The target was a phage gp6-like head-tail connector protein: MDESLKTEIIESTKEDFPDLSEERITNLLEIILLEIESYNTCKNDISWEKLKSVISEVLYKIIKNESEKTVSSVRRGDTTISYASTTNDVSELLLGYDDLIRRVIGCGGLEFF

The starting design was a 67-residue minibinder: HLSASMRRRIIRILEFLIEIAKQYIEENERLMEEFGFKNEFYLENQRILMRILRRLRDMLRALKAAQ

Computed backbone of the complex, before any changes:
């Protein structure tokens, strides 16, 4: 991803969440980029500019979810420990943008639907 | 051409493998947090795990769409 685009997303996010450290925003952004790269099975050049709004929205949503300080669930009895991870949370959020991401990357994973 | 019972069995196997992949992702993420997000070894592990998870989800979606 182009550094100027990354900087733009980080600065916009700092305006929305001024109390959040830039380091944390950057780490969350890196997780989002890793998840989007998982769609790139054919090693195309990713048109990151076309994904800017998806990235920014997912970053906003994941930060909002983190504002809930409580681990989402621990099931009593069977002791289902929350396996909550930021990477898995981001993966779940991106499912809502799956068609757009696949169209932008163009690796053809959608022909099975 | 799969029977309905065989399709359901394969779906359950894929759902199981997806949960295992999520557990590996959680464990590797803890290592990334401990050793820093710039550690190339753990970053590469996470890329591989996420590709595996994505492929499993794609197979599951394709199988469910054939119903």
């Amino acid at each position: 991803m182009d550094e100027s685009l990354k900087t733009e997303i980080i600065e916009s996010t700092k305006e929305d969440f001024p109390d959040l450290s830039e380091e944390r925003i950057t780490n969350l952004l890196e997780i989002i980029l890793l998840e989007i790269e998982s769609y790139n099975t054919c090693k195309n050049d990713i048109s990151w500019e076309k994904l800017k709004s998806v990235i920014s929205e997912v970053l906003y949503k994941i930060i909002k979810n983190e504002s809930e300080k409580t681990v989402s669930s621990v099931r009593r009895g069977d002791t289902t420990i929350s396996y909550a991870s930021t990477t898995n949370d981001v993966s779940e959020l991106l499912l809502g943008y799956d068609d757009l991401i696949r169209r932008v990357i163009g690796c053809g994973g959608l022909e099975f639907f | 051409h799969l029977s309905a019972s065989m399709r359901r069995r394969i779906i359950r196997i894929l759902e199981f493998l997806i949960e295992i992949a999520k557990q590996y992702i959680e464990e590797n993420e803890r290592l990334m947090e401990e050793f820093g997000f710039k550690n190339e070894f753990y970053l590469e592990n996470q890329r591989i795990l996420m590709r595996i998870l994505r492929r499993l989800r794609d197979m599951l979606r394709a199988l469910k769409a054939a119903q």

The site was largely helical and joined two stretches of the target, roughly Asn27 to Tyr39 and Tyr83 to Arg102. It offered nonpolar surface at Ile31 and Leu34, a polar run from Ser85 to Asn88, and acidic groups at Glu35, Glu37, Glu92 and Asp98. The binder laid its first helix along the polar run, its connecting loop against target Asn27 and Ile31, and its second helix across both stretches.

All structures and outcomes here were computed, and none was confirmed by experiment. Each mutant was made from, and compared with, the best design so far, called the reference.

## Mutant 1

The changes p.Met50Val/p.Arg51Asn made the binder far superior to the starting design in predicted binding. Binder Met50 had rested against target Glu35 and Thr87, whereas Val50 lay against Leu34 and Glu35. Binder Asn51 touched target Ser38, as the arginine had. A compact, branched side chain may have suited the surface beside target Leu34, although neither change was tested alone. Both were carried forward.

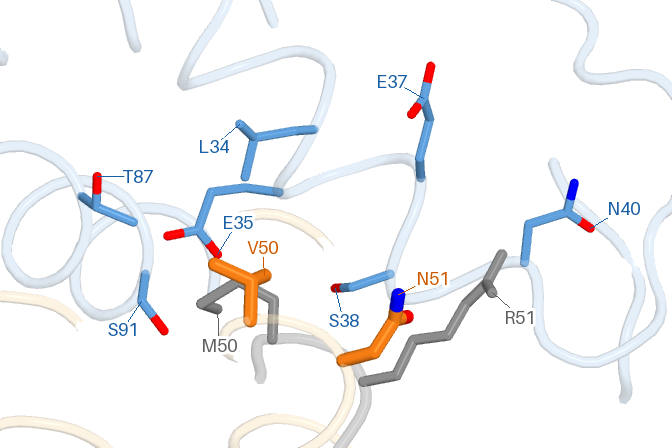
The changes p.Met50Val/p.Arg51Asn, with old side chains in gray, new ones in orange, and target residues including Leu34, Glu35, Ser38 and Thr87 in blue. Dashes in these pictures mark polar contacts in a single prediction; some don't hold up in repeat predictions, and the text doesn't count them.

## Mutant 2

When introduced into the new reference, p.Phe37Tyr/p.Arg54Ile severely impaired predicted binding. Binder Phe37, in the loop, had covered target Asn27 and Ile31. Binder Arg54 had formed a salt bridge with target Glu35 and hydrogen bonds with Ser38 and Tyr39, none of which an isoleucine side chain can supply. The mutant could not be placed reliably on the target and was dropped.

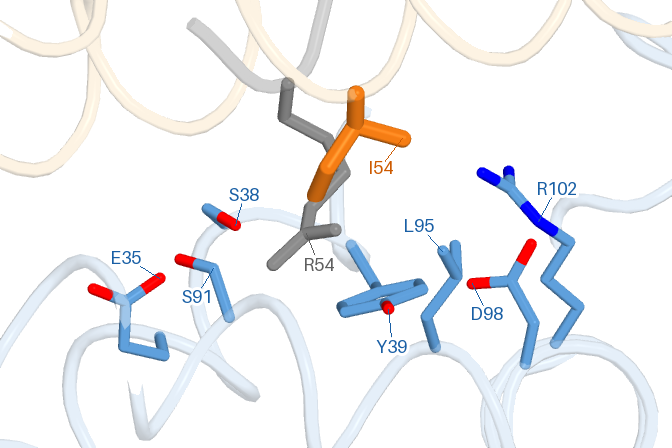
The change p.Arg54Ile near target Glu35, Ser38 and Tyr39.

## Mutant 3

As modelled, p.Glu29Gln/p.Arg55Ile rendered the binder much less sticky toward the target. Binder Glu29, on the first helix, had hydrogen-bonded to target Ser85 and Thr87 and to the backbone of Thr86 and Thr87. Binder Arg55 had no lasting partner. With no dependable structure for the mutant, the loss could not be assigned to either change, and the reference stood.

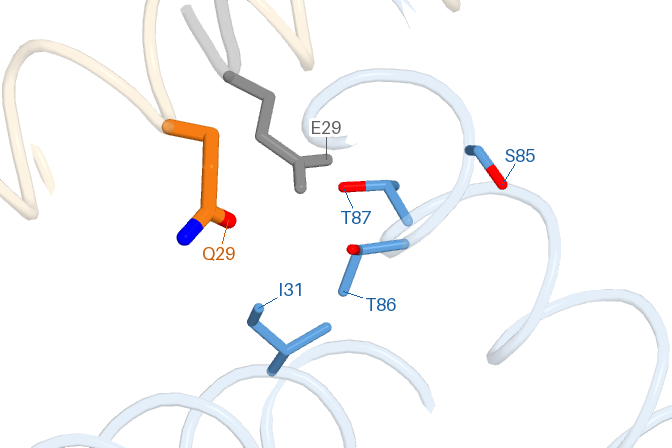
The change p.Glu29Gln beside target Ser85, Thr86 and Thr87.

## Mutant 4

The p.Phe37Trp/p.Gln46Tyr mutant was expected to bind far less avidly than the reference. Binder Gln46, on the second helix, had fitted against target Leu34 and Thr87 and hydrogen-bonded to the latter, while binder Phe37 had met target Asn27 and Ile31. Bulkier side chains may have crowded either spot, but no trustworthy complex emerged to show it. Neither change was kept.

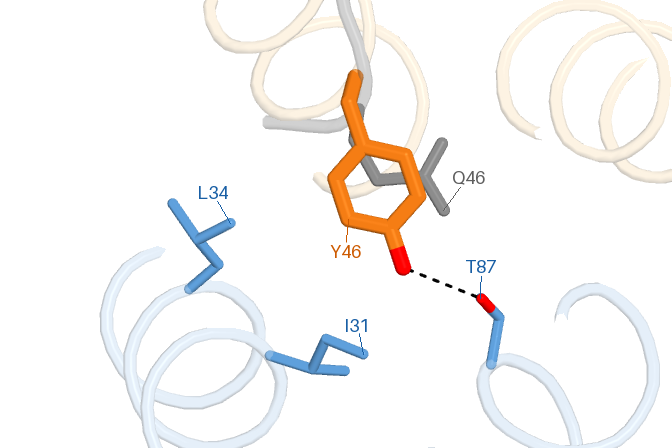
The change p.Gln46Tyr with target Ile31, Leu34 and Thr87.

## Mutant 5

In computed binding, p.Glu29Arg/p.Ala62Leu left the binder far inferior to the reference, and its placement became uncertain. Binder Ala62 had made no regular contact, whereas Glu29 had engaged the target's hydroxyl and backbone groups from Ser85 to Thr87. Arginine is longer, oppositely charged and a hydrogen-bond donor, so it plausibly fitted poorly where an acceptor had been. The pair was discarded.

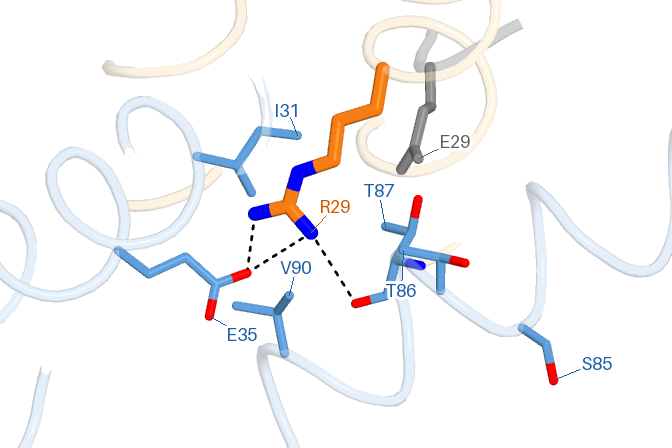
The change p.Glu29Arg near target Ser85, Thr86 and Thr87.

## Mutant 6

Introducing p.Arg47Val/p.Met59Gln greatly weakened predicted binding. Binder Arg47 had paired with target Glu37, but the mutant bound in a different arrangement, with its Val47 against target Tyr97. Binder position 59 had no stable contact before or after. Losing the salt bridge may have unseated the second helix, though an effect of Gln59 on the binder's own fold was also possible. The reference was retained.

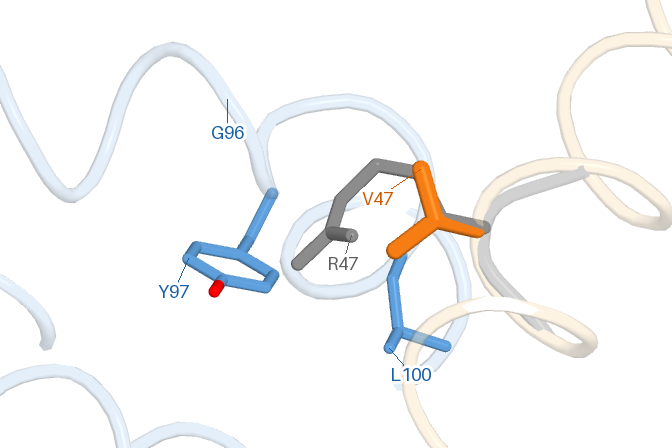
The change p.Arg47Val near target Gly96, Tyr97 and Leu100, with the old binder laid onto the new pose.

## Mutant 7

In the prediction, p.Gln46Met/p.Arg55Ile made the binder adhere much less well, with no well-defined bound position. Methionine could not reproduce the hydrogen bond from binder Gln46 to target Thr87, which was one possible cause. However, p.Arg55Ile had also appeared in mutant 3, so it remained suspect even though binder Arg55 lacked a steady partner. Both changes were set aside.

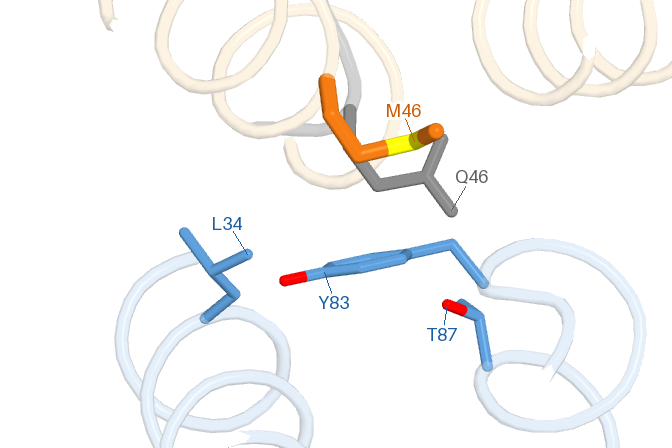
The change p.Gln46Met with target Leu34, Tyr83 and Thr87.

## Mutant 8

The p.Arg47Glu/p.Arg61Pro mutant was predicted to hold the target far less tightly than the reference. Binder Arg47 and Arg61 had formed salt bridges with target Glu37 and Asp98, respectively, although Arg61 also lay near the like charge of target Arg102. Glutamate may have repelled target Glu37, and proline may have disturbed the second helix. No reliable complex was obtained, and the mutant went no further.

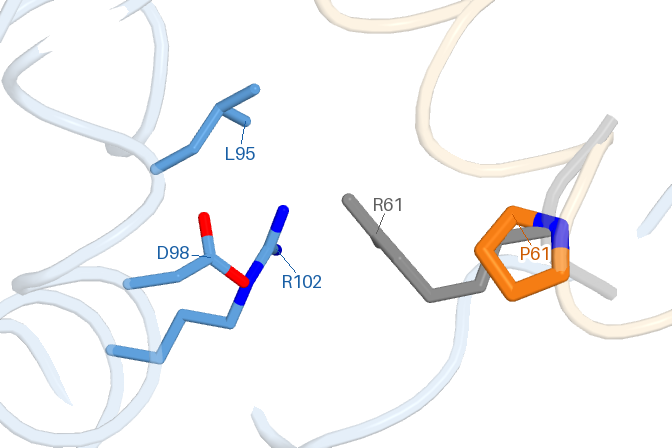
The change p.Arg61Pro, laid onto the reference pose, near target Leu95, Asp98 and Arg102.

## Mutant 9

For predicted binding, p.Leu53Lys/p.Arg54Lys made the binder superior to the reference. Binder Leu53 had only grazed target Asn88 and Ser91, whereas Lys53 hydrogen-bonded to both. Binder Lys54 stayed against target Ser38 and Tyr39 and kept the hydrogen bond to Tyr39, but lost the bond to Ser38 and the salt bridge with Glu35. The new polar contacts may have outweighed those losses. This mutant became the reference.

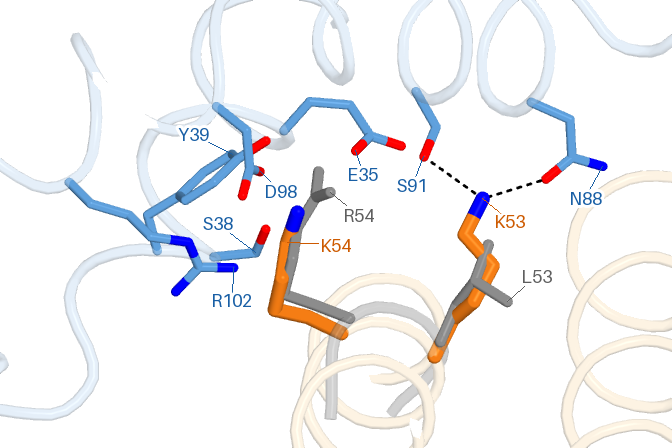
The changes p.Leu53Lys/p.Arg54Lys among target Glu35, Ser38, Tyr39, Asn88 and Ser91.

## Mutant 10

Placed in this reference, p.Glu29Lys/p.Arg61Asn sharply impaired modelled binding and gave no credible complex. Binder Glu29 had been hydrogen-bonded along target Ser85, Thr86 and Thr87, and a charged lysine cannot take over as an acceptor. Binder Arg61 by then merely lay close to the positive charge of target Arg102, so the change at position 29 seemed the likelier cause. Neither was adopted.

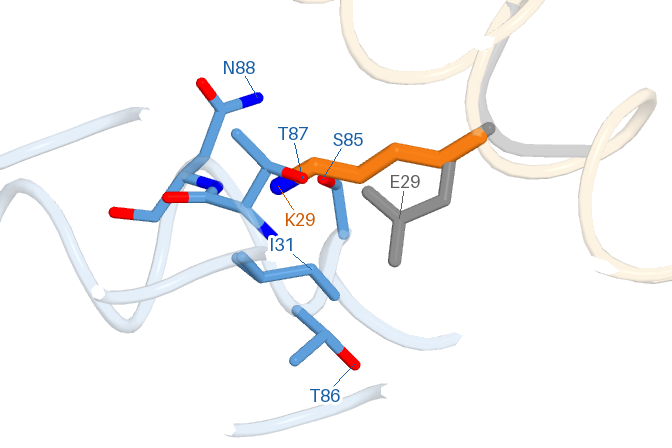
The change p.Glu29Lys, laid onto the reference pose, beside target Ser85 to Asn88.

## Mutant 11

As computed, p.Ile25Asn/p.Lys53Pro rendered the binder far less sticky. Binder Ile25, on the first helix, had supplied a nonpolar surface against target Thr87 and Asn88, which polar asparagine would imitate poorly. Proline removed the binder side chain that had bonded to target Asn88 and Ser91, and may also have kinked the second helix. The mutant found no dependable placement and was dropped.

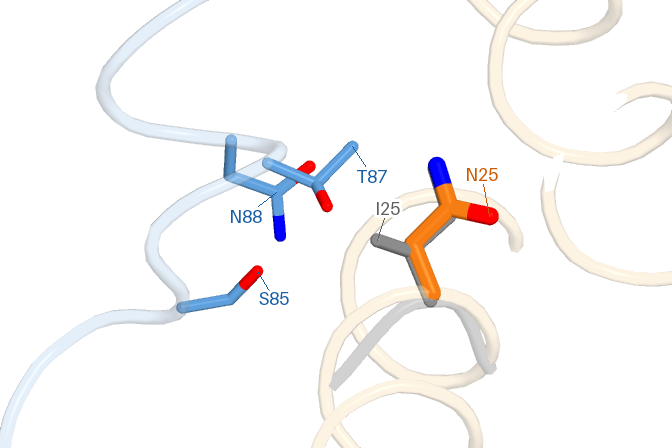
The change p.Ile25Asn, laid onto the reference pose, with target Ser85, Thr87 and Asn88.

## Mutant 12

The p.Ile25Tyr/p.Arg57His mutant was expected to bind much less avidly than the reference. Binder Arg57 had made a hydrogen bond to target Ser91 and a salt bridge with Glu92, a role ill suited to the shorter, mostly neutral histidine. Tyrosine may also have been too large where binder Ile25 had met target Thr87 and Asn88. The structure was too uncertain to test either idea, and the reference stayed.

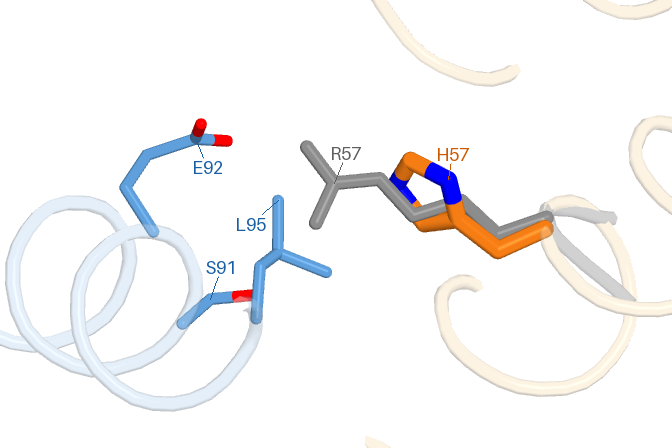
The change p.Arg57His, laid onto the reference pose, near target Ser91, Glu92 and Leu95.

## Mutant 13

In predicted affinity, p.Val50Met/p.Arg57Met made the binder far inferior to the reference. The restored binder Met50 touched target Thr87 as well as Leu34 and Glu35, and binder Arg47 regained contact with target Leu34. Binder Met57, however, only brushed target Leu95, and the links to Ser91 and Glu92 were gone. Both that loss and the return of the longer side chain at binder position 50 may have contributed. The pair was not kept.

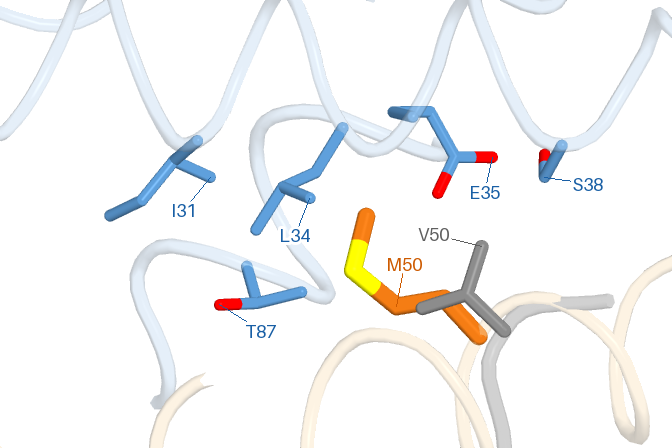
The change p.Val50Met against target Leu34, Glu35 and Thr87.

## Mutant 14

When introduced together, p.Val50Tyr/p.Lys53Arg greatly reduced predicted binding. Binder Val50 had nestled against target Leu34 and Glu35, where a tyrosine ring may have lacked room. Arginine, by contrast, retained the charge and donor capacity with which binder Lys53 had met target Asn88 and Ser91. Crowding remained an inference, since no convincing complex was obtained, and the reference was unchanged.

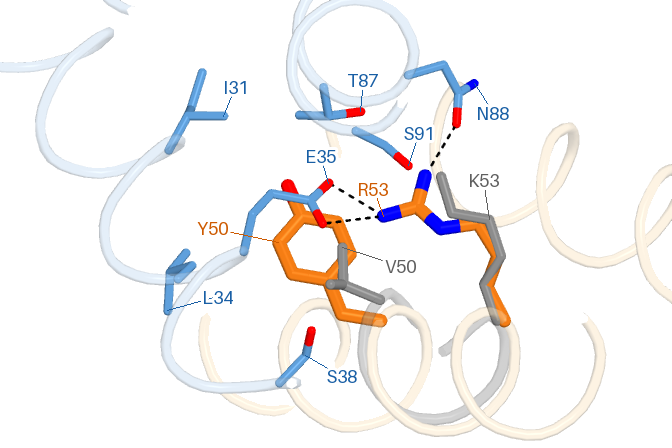
The changes p.Val50Tyr/p.Lys53Arg near target Leu34, Glu35, Asn88 and Ser91.

## Mutant 15

In the model, p.Glu26Asp/p.Arg55Glu left the binder less sticky toward the target. Binder Glu26 had simply leaned on target Ser85, while Asp26 added hydrogen bonds to Ser85, its backbone and Asn88. Meanwhile, binder Glu29 lost its bond to target Ser85, and binder position 55 lost a faint contact with target Thr41. The contacts did not clearly explain the decline, though extra negative charge may have been unwelcome near an acidic site. Neither change was retained.

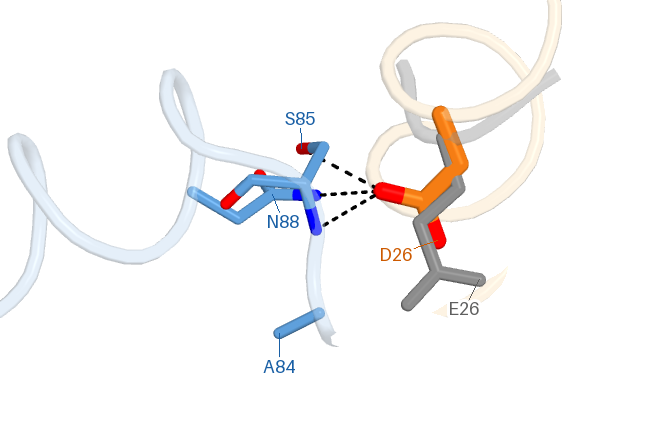
The change p.Glu26Asp beside target Ala84, Ser85 and Asn88.

## Mutant 16

The p.Arg57Pro/p.Arg61Lys mutant was predicted to bind far more weakly than the reference and could not be positioned with confidence. Proline removed the binder side chain that had engaged target Ser91 and Glu92, and probably strained the helix. Lysine at binder position 61 preserved the positive charge that had lain near target Arg102, and seemed the milder change. The mutant was discarded.

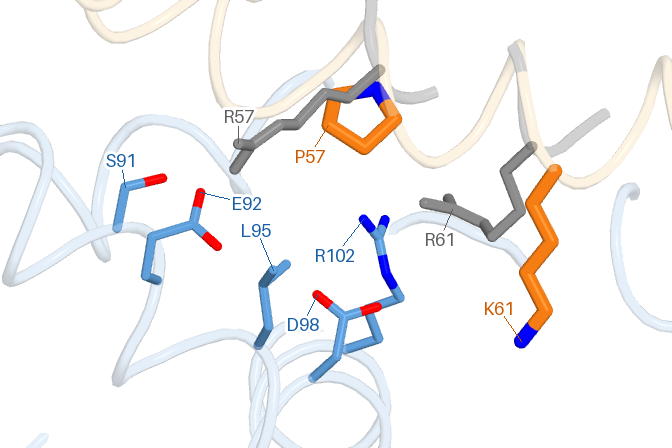
The changes p.Arg57Pro/p.Arg61Lys, laid onto the reference pose, near target Ser91, Glu92, Asp98 and Arg102.

## Mutant 17

In modelled binding, p.Lys22Thr/p.Asp58Met put the binder far below the reference. Binder Thr22 kept the backbone hydrogen bond to target Asn88 but no longer packed against it. Binder Met58 traded the salt bridge with target Arg102 for contact with Glu111 and Phe112, and binder Lys53 lost its bond to target Ser91. The new packing apparently did not repay these losses, and the reference stood.

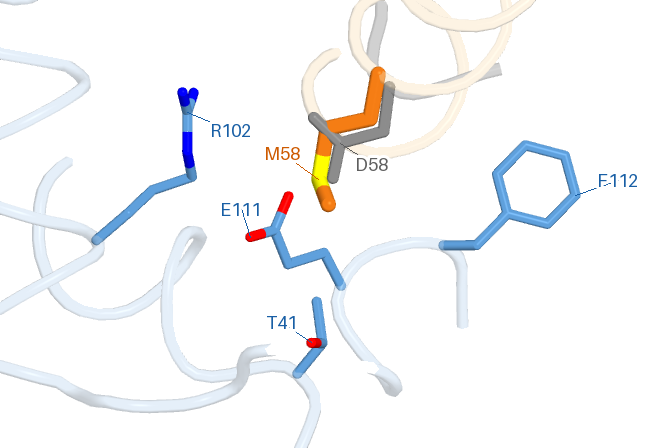
The change p.Asp58Met with target Thr41, Arg102, Glu111 and Phe112.

## Mutant 18

When introduced into the reference, p.Glu29Gln/p.Lys53Arg improved predicted binding. Binder Arg53 kept the hydrogen bonds to target Asn88 and Ser91 and added a salt bridge with Glu35, spanning both stretches of the site. Binder Gln29 gave up much of the glutamate's network but still bonded to target Thr87 and now touched Ala84. Elsewhere, binder Glu33 paired with target Arg24, and binder Arg30 and Arg47 met target Ala84 and Leu34, respectively. Binder Asn51 left target Ser38, and binder Lys54 lost its bond to target Tyr39.

Both changes were kept. Each had earlier belonged to a much poorer mutant, which suggested that their companions, p.Arg55Ile and p.Val50Tyr, had done the harm, or that their effects depended on the surrounding sequence.

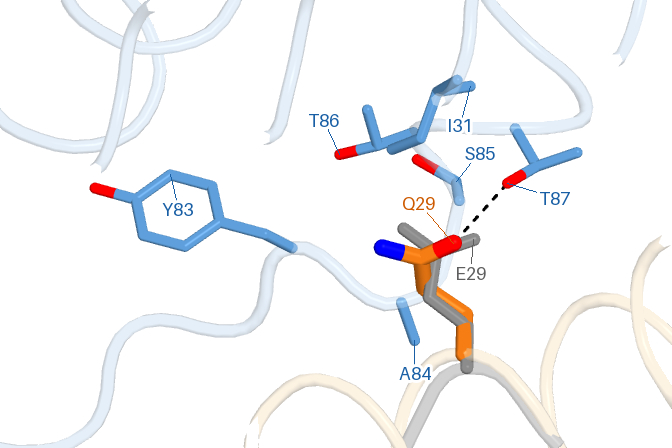
The change p.Glu29Gln beside target Ile31 and Tyr83 to Thr87.

## The resulting design

Mutant 18 was the best design overall: HLSASMRRRIIRILEFLIEIAKQYIEENQRLMEEFGFKNEFYLENQRILVNIRKRLRDMLRALKAAQ

It differed from the start by p.Glu29Gln/p.Met50Val/p.Arg51Asn/p.Leu53Arg/p.Arg54Lys. Its predicted binding was far better, and its interface was modelled with confidence.

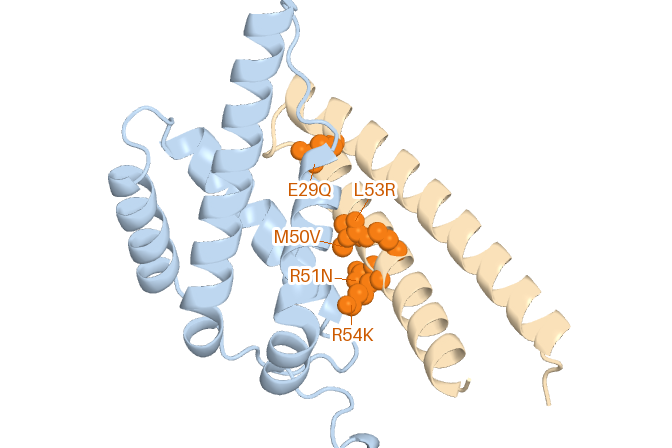
The whole final complex, with the target in pale blue, the binder in pale orange and the side chains that differ from the start as orange spheres.

Because the changes always came in pairs, preferences at single positions remained inferences. On the binder's second helix, the predictions favored a compact nonpolar residue at position 50, against target Leu34 and Glu35, and a long, positive hydrogen-bond donor at 53, reaching target Asn88 and Ser91 and, as arginine, Glu35. They also favored keeping complementary charges, with binder Lys54, Arg57 and Asp58 finally facing target Asp98, Glu92 and Arg102, respectively. Every improved binder retained Gln46 and Arg47, which ended beside target Leu34, and Arg55, which ended bonded to the backbone of target Ser38.

On the first helix and loop, the favored binders kept Lys22 and a medium-sized nonpolar Ile25 against target Asn88. They offered target Thr87 a hydrogen-bond acceptor from binder position 29, either glutamate or glutamine, and covered target Asn27 and Ile31 with their Phe37. The predictions disfavored binders with proline in the second helix, a positive charge at 29, larger aromatic side chains at 25, 37, 46 or 50, or nonpolar replacements for the charged residues at 47, 54, 55, 57 and 58.